The site on this DUF995 domain-containing protein from Phyllobacteriaceae posed a problem of mixed chemistry. Arginine and lysine side chains lay among aspartate-bearing loops, with nonpolar patches on a neighboring helix and strand. A binder had to cover the nonpolar surface while accommodating charges of both signs.

The target sequence was: MKTSYTNQETSGHGRFHGWFRGVSCILAGLVLSSGQVWATEQTVVPQNARVMTGVELYTLYRDKSWRWADGAGLMQDDGRTFKAVAGSGASTTWAEGRWIVTDSGKLCFKAAWHTQAGTFPDKTCFSHKTHDGTVYQKKEPSGDWYVFKNAEPTDDDEFNKLVREDLVSAELEAMQDPPQDKHVQ

The starting design, a 70-residue minibinder, was: MKTLVEKMMEILKNVEDYDYEFEDEEDGGIDISIALKGASDETRLEVYRLLNAMSKEDREELKRELERRK

The two are predicted to dock like this:
């Protein structure tokens, strides 16, 4: 048995919020919980913080993979394609769709998630505000605000999970198509 | 003198391919997202700068133009 990506049970019930449950490690992630203990029980977003623009969000996210505890999402620039994998083993889920940025400060993933229970559309959005170089983020609709990126970078910034590396496409292609000789002609 | 919508449609005419989505805003307006294939970084940034400069009225006009061209 060679399929080493078996066994990861994607938690949750496979509804159109399944990815947020299967990837809710970002919100339940240890980094955010650490901030929660004393800094983010009530992260205070300055009242004069500005909603980020679509240009700013596009620049921030394009051609990056956002790592989470059990997977990653890729914001591919060309065509603004979103690709994602989560979980491991036979329970690995994957998604394709579009990442969207707006002048209302939102980054959204609008994608079909493929799970053992079926394929489910999902839309997950994050809101952004900025003040003095600090970026604040909130998962919609009911998440709390937290610091996504400090003006002076720290090792614990969630922003550090955005990497200029494609962490997704090779695994996704293997899951969708049989390998084929890419060097033929 | 070209309007913002006319500038946008001129850019979109000259790209390899594009698509669009509309997002509802809480104030009853719309936001518009445009996906470009094969465009340069400069062109992609210009598209977002144009969208940022658009009024509610401009966005309604852009929506009409995008739907007409399809």

All structures and outcomes below came from computational prediction, and none was measured experimentally. Each variant was made from the current lead, the best design up to that point, and compared with it.

## Variant 1: N52->A

In the binder's second helix, N52 lay against the target's D103 and hydrogen-bonded to it. The N52->A variant was predicted to bind more weakly and was set aside. Alanine only grazed D103, so the loss of the amide and its polar contact was the likely cost.

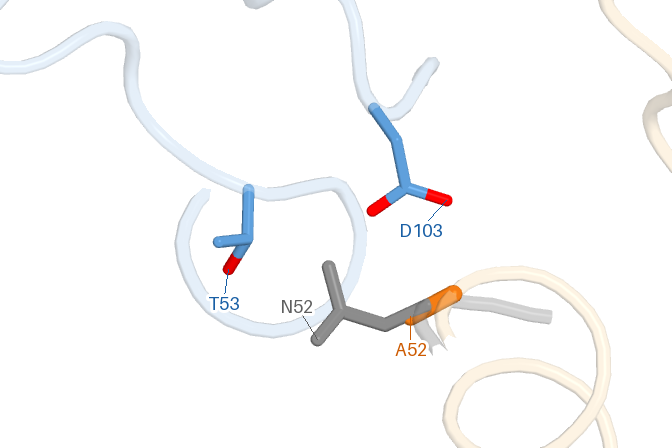
N52->A near the target's T53 and D103, with the old side chain in gray, the new one in orange and target residues in blue. Dashes in these pictures mark polar contacts in a single prediction; the text follows the consensus of the predictions, so the two can differ.

## Variant 2: E25->K

E25, on the binder's first strand, had no persistent contact with the target. With E25->K, the design was superior by the score and became the current lead. The lysine merely brushed the target's S104, and the binder's R44 lost a hydrogen bond to the backbone of the target's D77. These contacts did not explain the gain, although reversing a charge near the target's acidic D103 may have helped.

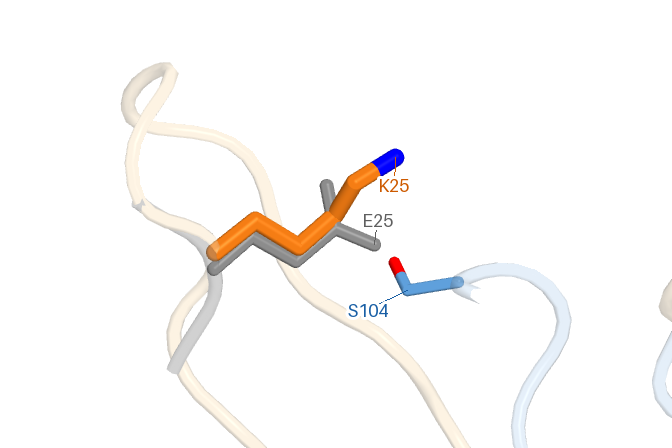
E25->K shown with the target's S104.

## Variant 3: A35->S

The change A35->S added a hydroxyl to a second-strand residue that nestled against the target's G79, R80 and R98. Weaker binding was predicted. Serine stayed against G79 and R80 and hydrogen-bonded to R98, but that bond perhaps failed to repay the cost of fitting and desolvating a hydroxyl in close quarters.

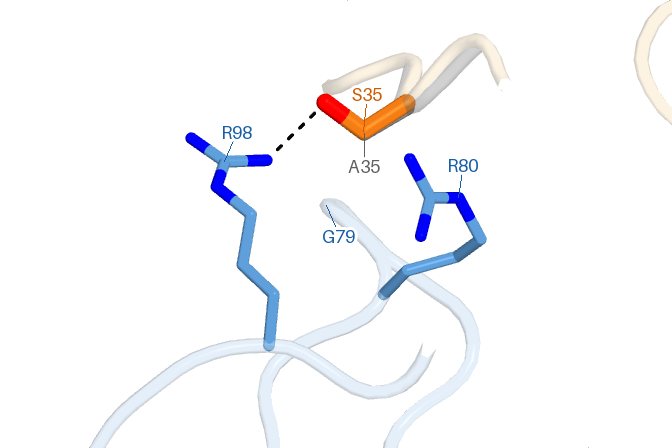
A35->S beside the target's G79, R80 and R98.

## Variant 4: L51->Y

L51, in the binder's second helix, made only a glancing contact with the target's D103. The L51->Y variant was far inferior by the score, and its complex could not be modelled with confidence. So small an original contact offered little explanation, though the ring may have disturbed the binder's own packing.

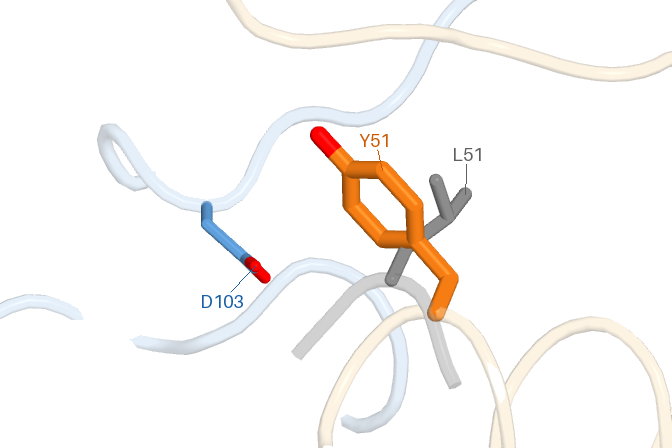
L51->Y shown with the target's D103.

## Variant 5: D31->Y

On the second strand, the binder's D31 rested against the target's T102 and hydrogen-bonded to S104. D31->Y was predicted to weaken binding greatly. Tyrosine spread across T102, D103 and S104 and bonded to the S104 backbone, but the binder lost contacts elsewhere: E21 with the target's I100, Y48 with V55, and the hydrogen bond from N52 to D103. The ring probably fitted this loop less well than aspartate and shifted the interface.

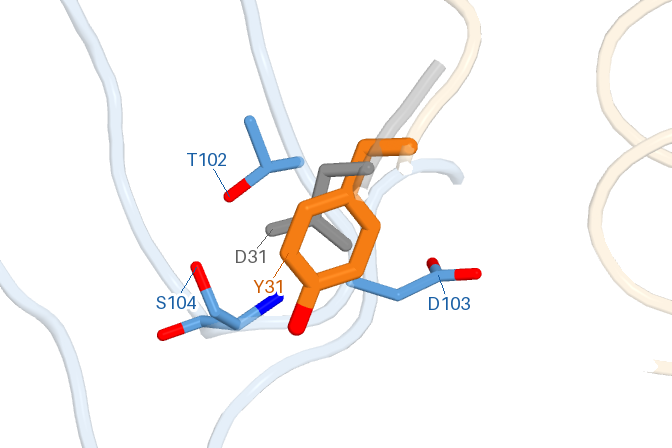
D31->Y beside the target's T102, D103 and S104.

## Variant 6: E21->R, E23->D, A35->M and L51->M

This variant combined E21->R and E23->D on the first strand with A35->M and L51->M. E21 had formed salt bridges with the target's R80 and R98 and lain against I100, while E23 paired with K123. A35 had sat against G79, R80 and R98, and L51 had grazed D103. The combination was far inferior by the score and gave no reliable binding geometry. Charge repulsion at position 21 and crowding at 35 were both plausible, but neither was isolated.

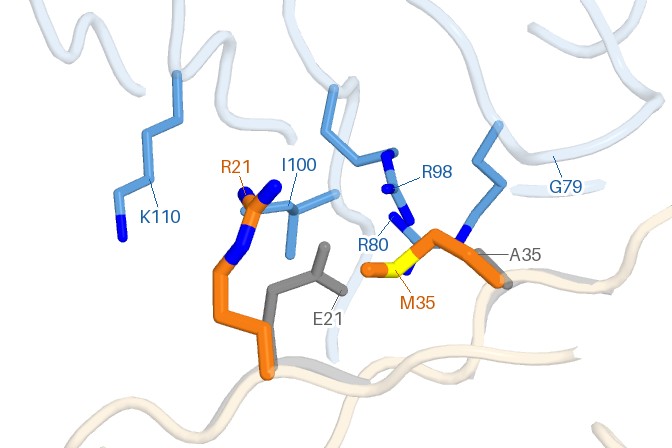
E21->R and A35->M, superimposed on the earlier design's pose, with the target's G79, R80, R98, I100 and K110.

## Variant 7: S33->R, A39->P, D41->Y and R59->K

The changes here were S33->R in the second strand, A39->P in the following loop, D41->Y in the second helix and R59->K in the third. S33 had hydrogen-bonded to the backbone of the target's V101, and A39 had skimmed D78. D41 had paired with the target's R62 while lying near D77, and R59 had paired with D103. Much weaker binding was predicted, with no dependable placement of the binder. An arginine near the target's R80 was one possible cause, though any of the changes could have contributed.

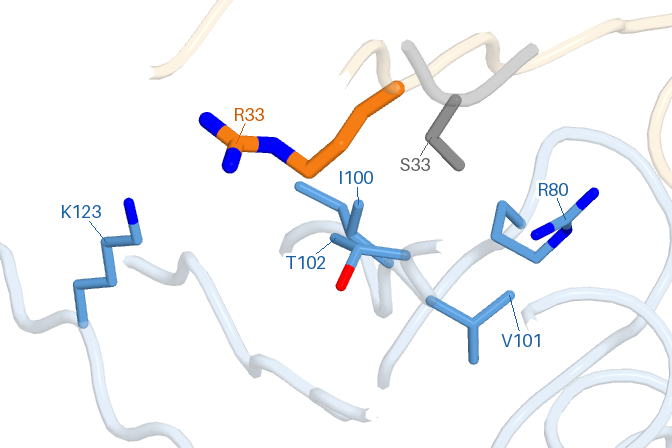
S33->R with the target's R80, I100, V101, T102 and K123.

## Variant 8: L51->F

L51->F placed a purely nonpolar ring where the binder's leucine had lightly met the target's D103. The variant proved far inferior by the score, and its orientation on the target was uncertain. Since phenylalanine and tyrosine both fared badly, the bulk or rigidity of the ring seemed a likelier cause than tyrosine's hydroxyl.

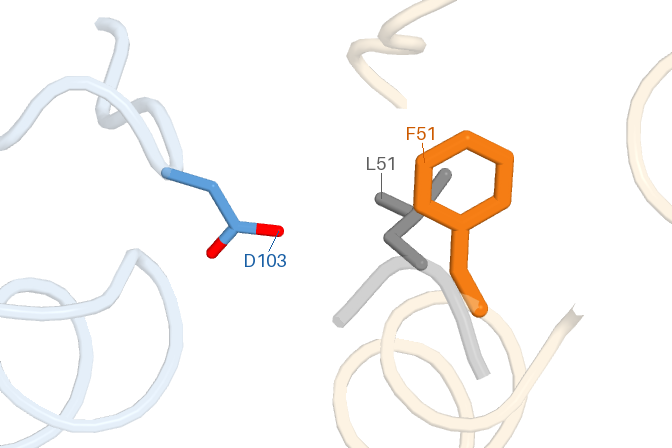
L51->F shown with the target's D103.

## Variant 9: Y48->H

From the second helix, the binder's Y48 covered the target's V55, Y58 and V101 and hydrogen-bonded to R80. Y48->H left predicted binding essentially unchanged, and the current lead was kept. Histidine still lay against V55 and Y58, but no longer reached V101 or R80, and the binder's S33 lost its bond to the V101 backbone. A smaller ring apparently preserved the packing that mattered most.

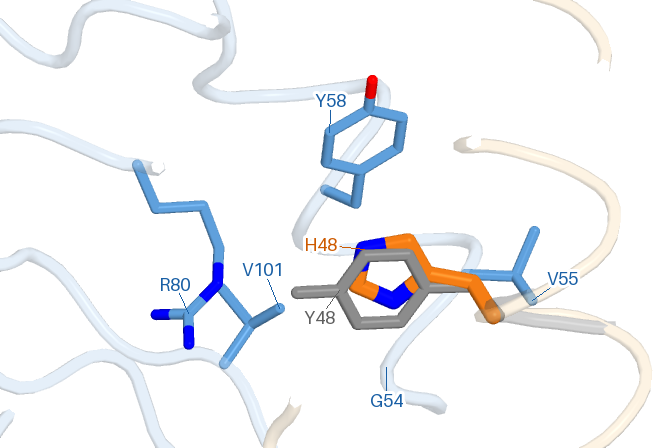
Y48->H among the target's G54, V55, Y58, R80 and V101.

## Variant 10: N52->D

In the current lead, the binder's N52 touched the target's T53 and D103 and hydrogen-bonded to the latter. By the score, N52->D was about level with the lead, and it was not adopted. Aspartate left D103, lay against T53 and G54, and bonded to the backbone of G54 and V55, an option alanine had lacked.

The binder also gained salt bridges from E23 to the target's K110 and from K25 to D103. Against this, D31 lay close to the like-charged D103 and lost its bond to S104, while the E21 contact with I100 and the S33 bond to V101 disappeared. Gains and losses seemed to cancel.

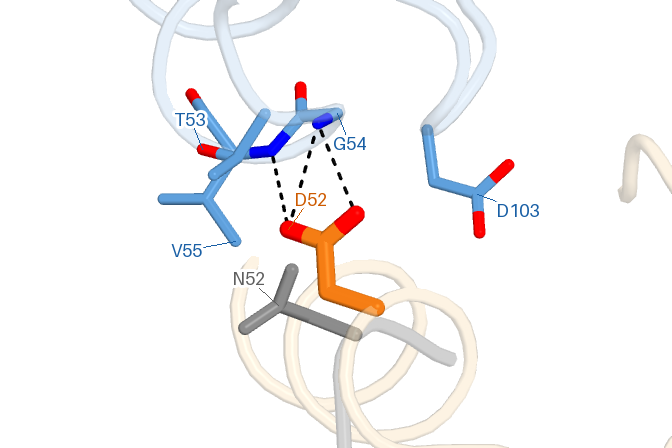
N52->D with the target's T53, G54, V55 and D103.

## Variant 11: Y48->K

Y48->K put a flexible, charged chain in place of the binder ring that contacted the target's V55, Y58, V101 and R80. This variant was predicted to bind far more weakly, and no trustworthy complex emerged. Unlike histidine, lysine offered no flat face to the nonpolar patch, and its charge may have been repelled by R80.

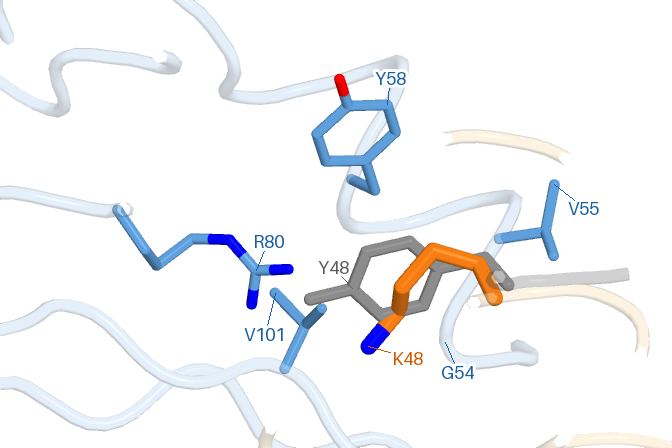
Y48->K among the target's G54, V55, Y58, R80 and V101.

## Variant 12: A35->I

A35->I enlarged the binder's methyl group facing the target's G79, R80 and R98. The result was greatly inferior by the score. Isoleucine touched the same residues, and the binder gained contacts from R44 to the target's D77 backbone, Y48 to R80 and R59 to D103. However, E21 lost its hold on R80 and I100, and S33 its bond to V101. The extra volume probably pushed the binder's strands out of position.

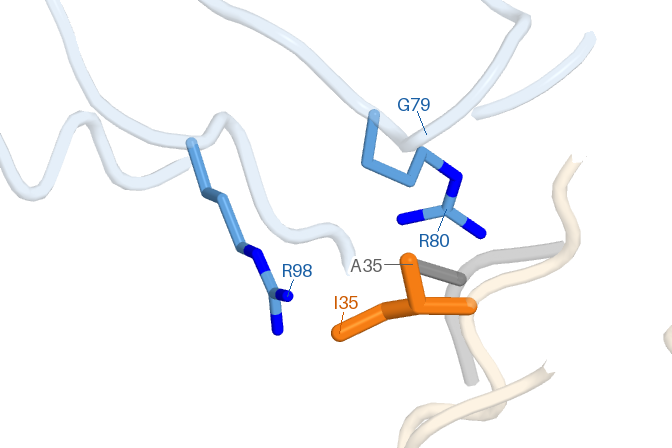
A35->I beside the target's G79, R80 and R98.

## Variant 13: D31->T

With D31->T, a branched, neutral residue replaced the binder aspartate that met the target's T102 and bonded to S104. Predicted binding was much weaker, and the docked arrangement was unreliable. Because threonine is small, bulk alone could not account for both results at this position, which suggested a need for the carboxylate or its geometry.

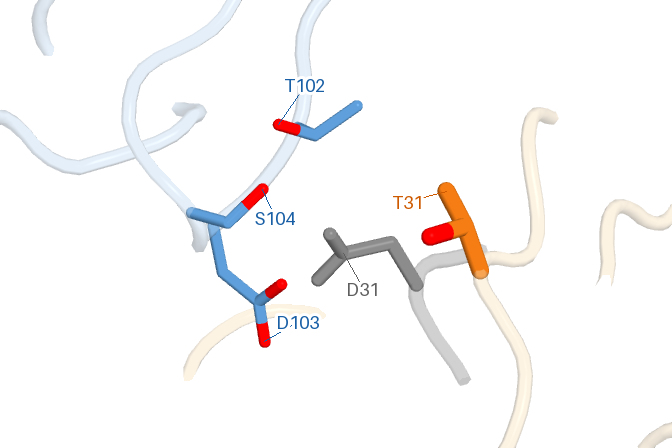
D31->T beside the target's T102, D103 and S104.

## Variant 14: D41->V

In the second helix, the binder's D41 formed a salt bridge with the target's R62 but also lay near the acidic D77. The D41->V variant was predicted to bind more tightly and became the current lead. Valine rested against R62, the binder's R44 regained its bond to the D77 backbone, and Y48 reached the target's G54, although S33 lost its bond to V101. Relief of the repulsion from D77 may have outweighed the lost salt bridge. Tyrosine had also removed this charge, but its effect was obscured by the accompanying changes.

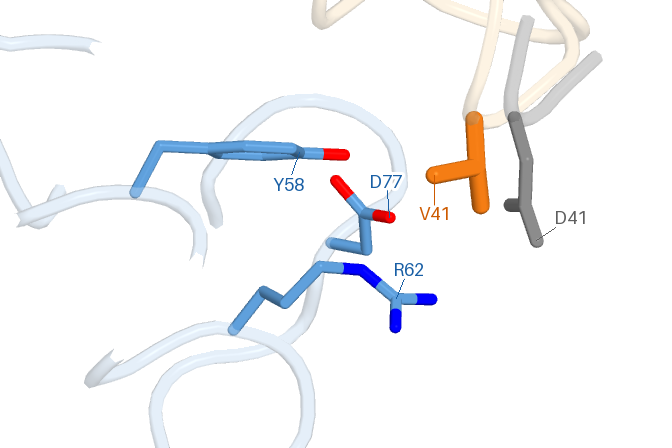
D41->V with the target's Y58, R62 and D77.

## Variant 15: A35->V

A35->V introduced a branched side chain, smaller than isoleucine, where the binder's alanine met the target's G79, R80 and R98. It was predicted to bind much more weakly than the current lead. Valine kept those neighbors, and the binder's R44 and N52 came against the target's D78 and T53, respectively, but lost their hydrogen bonds to the D77 backbone and D103. Every enlargement of alanine had now scored worse, consistent with a very shallow space.

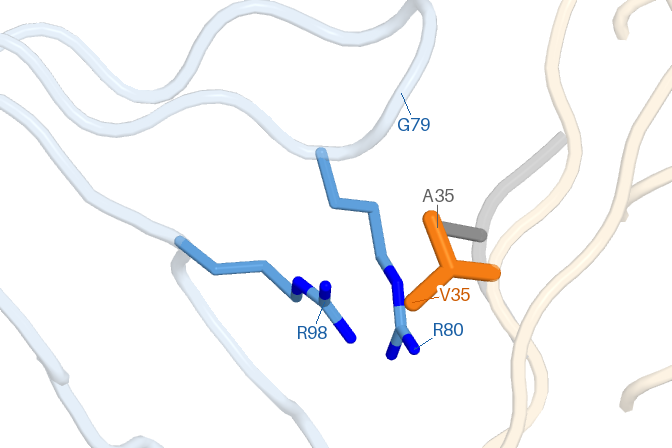
A35->V beside the target's G79, R80 and R98.

## Variant 16: D19->Y, E21->Q, L45->I and L51->R

D19->Y and E21->Q on the first strand were joined by L45->I and L51->R on the second helix. D19 had formed a salt bridge with the target's R98, and L45 had lain against Y58. In this lead, E21 only brushed I100, as L51 did D103. The variant was far inferior by the score, with no credible model of the complex. Removing acids from the strand facing R98 could have been responsible, as could either helical change.

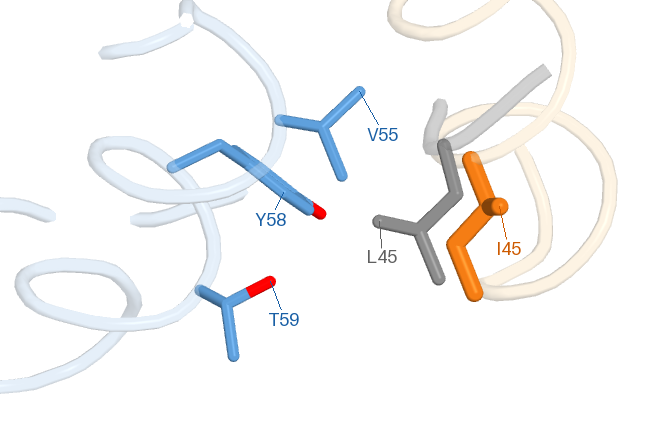
L45->I, superimposed on the earlier design's pose, with the target's V55, Y58 and T59.

## Variant 17: S33->D, L36->M, R44->N and D58->E

This variant carried S33->D and L36->M on the second strand, R44->N on the second helix and D58->E on the third. S33 had loosely contacted the target's R80, I100, V101 and T102, and L36 had made a main-chain hydrogen bond with G79. R44 had lain against Y58 and D77, bonded to the D77 backbone and formed salt bridges with D77 and D78. The binder's D58 had no lasting target contact. Tighter binding was predicted, and all these changes were carried forward.

D33 formed a salt bridge with the target's R80, lay against I100 and bonded to the V101 backbone. N44 gave up the acidic loop, hydrogen-bonding to Y58 and R80 while resting against Y58. M36 kept the main-chain bond, and E58 still made no steady contact. The binder's D19 and Y48 gained packing with the target's R98 and R80, respectively, while I34 lost its backbone bond to R80 and A35 its contact with G79. The new polar network around R80 was a plausible source of the gain, but no single change could be credited.

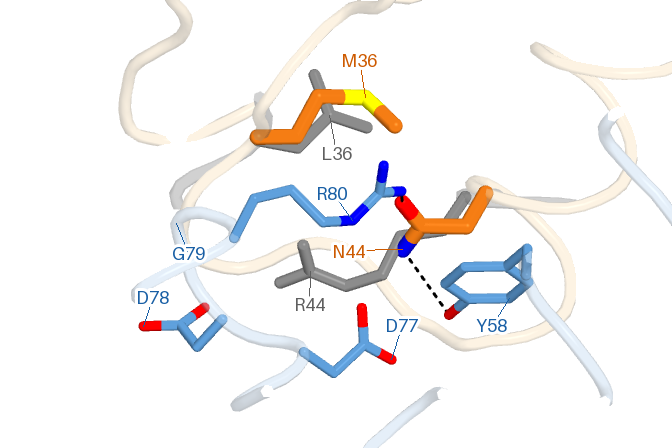
R44->N and L36->M with the target's Y58, D77, D78, G79 and R80.

## The resulting design

Variant 17 was the best design overall. It combined E25->K, S33->D, L36->M, D41->V, R44->N and D58->E, had a confidently modelled interface, and was predicted to bind far more tightly than the starting design.

Its sequence was: MKTLVEKMMEILKNVEDYDYEFEDKEDGGIDIDIAMKGASVETNLEVYRLLNAMSKEEREELKRELERRK

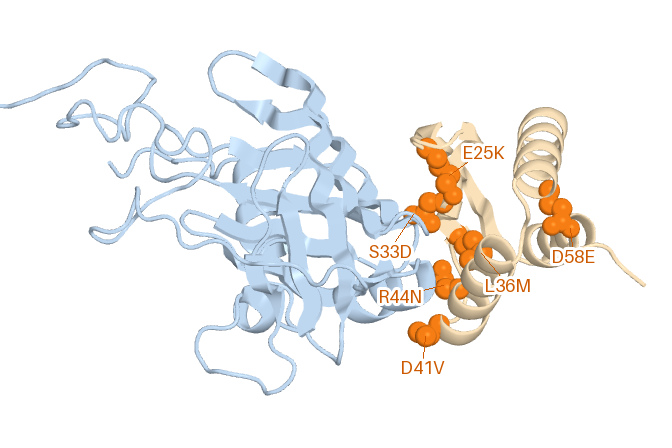
The final complex, with the target in pale blue, the binder in pale orange and side chains that differ from the start as orange spheres.

The predictions favored an acidic binder sheet facing the target's basic residues, with D19 and E21 toward R98, E21 also toward K110, E23 toward K123 and D33 toward R80. Backbone bonds from the binder's M36 and G38 held the target's G79 and D78. On the helices, L45 and N44 met the target's Y58 and R59 paired with D103, although none of these pairings was tested alone.

Single changes gave firmer guidance. The predictions favored alanine at binder position 35, aspartate at 31 beside the target's S104, and leucine at 51. Position 48 suited a ring, tyrosine or histidine, over the target's V55 and Y58, and position 52 a short polar side chain able to hydrogen-bond. Valine was preferred to aspartate at 41, near the target's D77, and lysine to glutamate at 25. The features to avoid were anything larger than alanine at 35, tyrosine or threonine at 31, lysine at 48, aromatic rings at 51 and alanine at 52.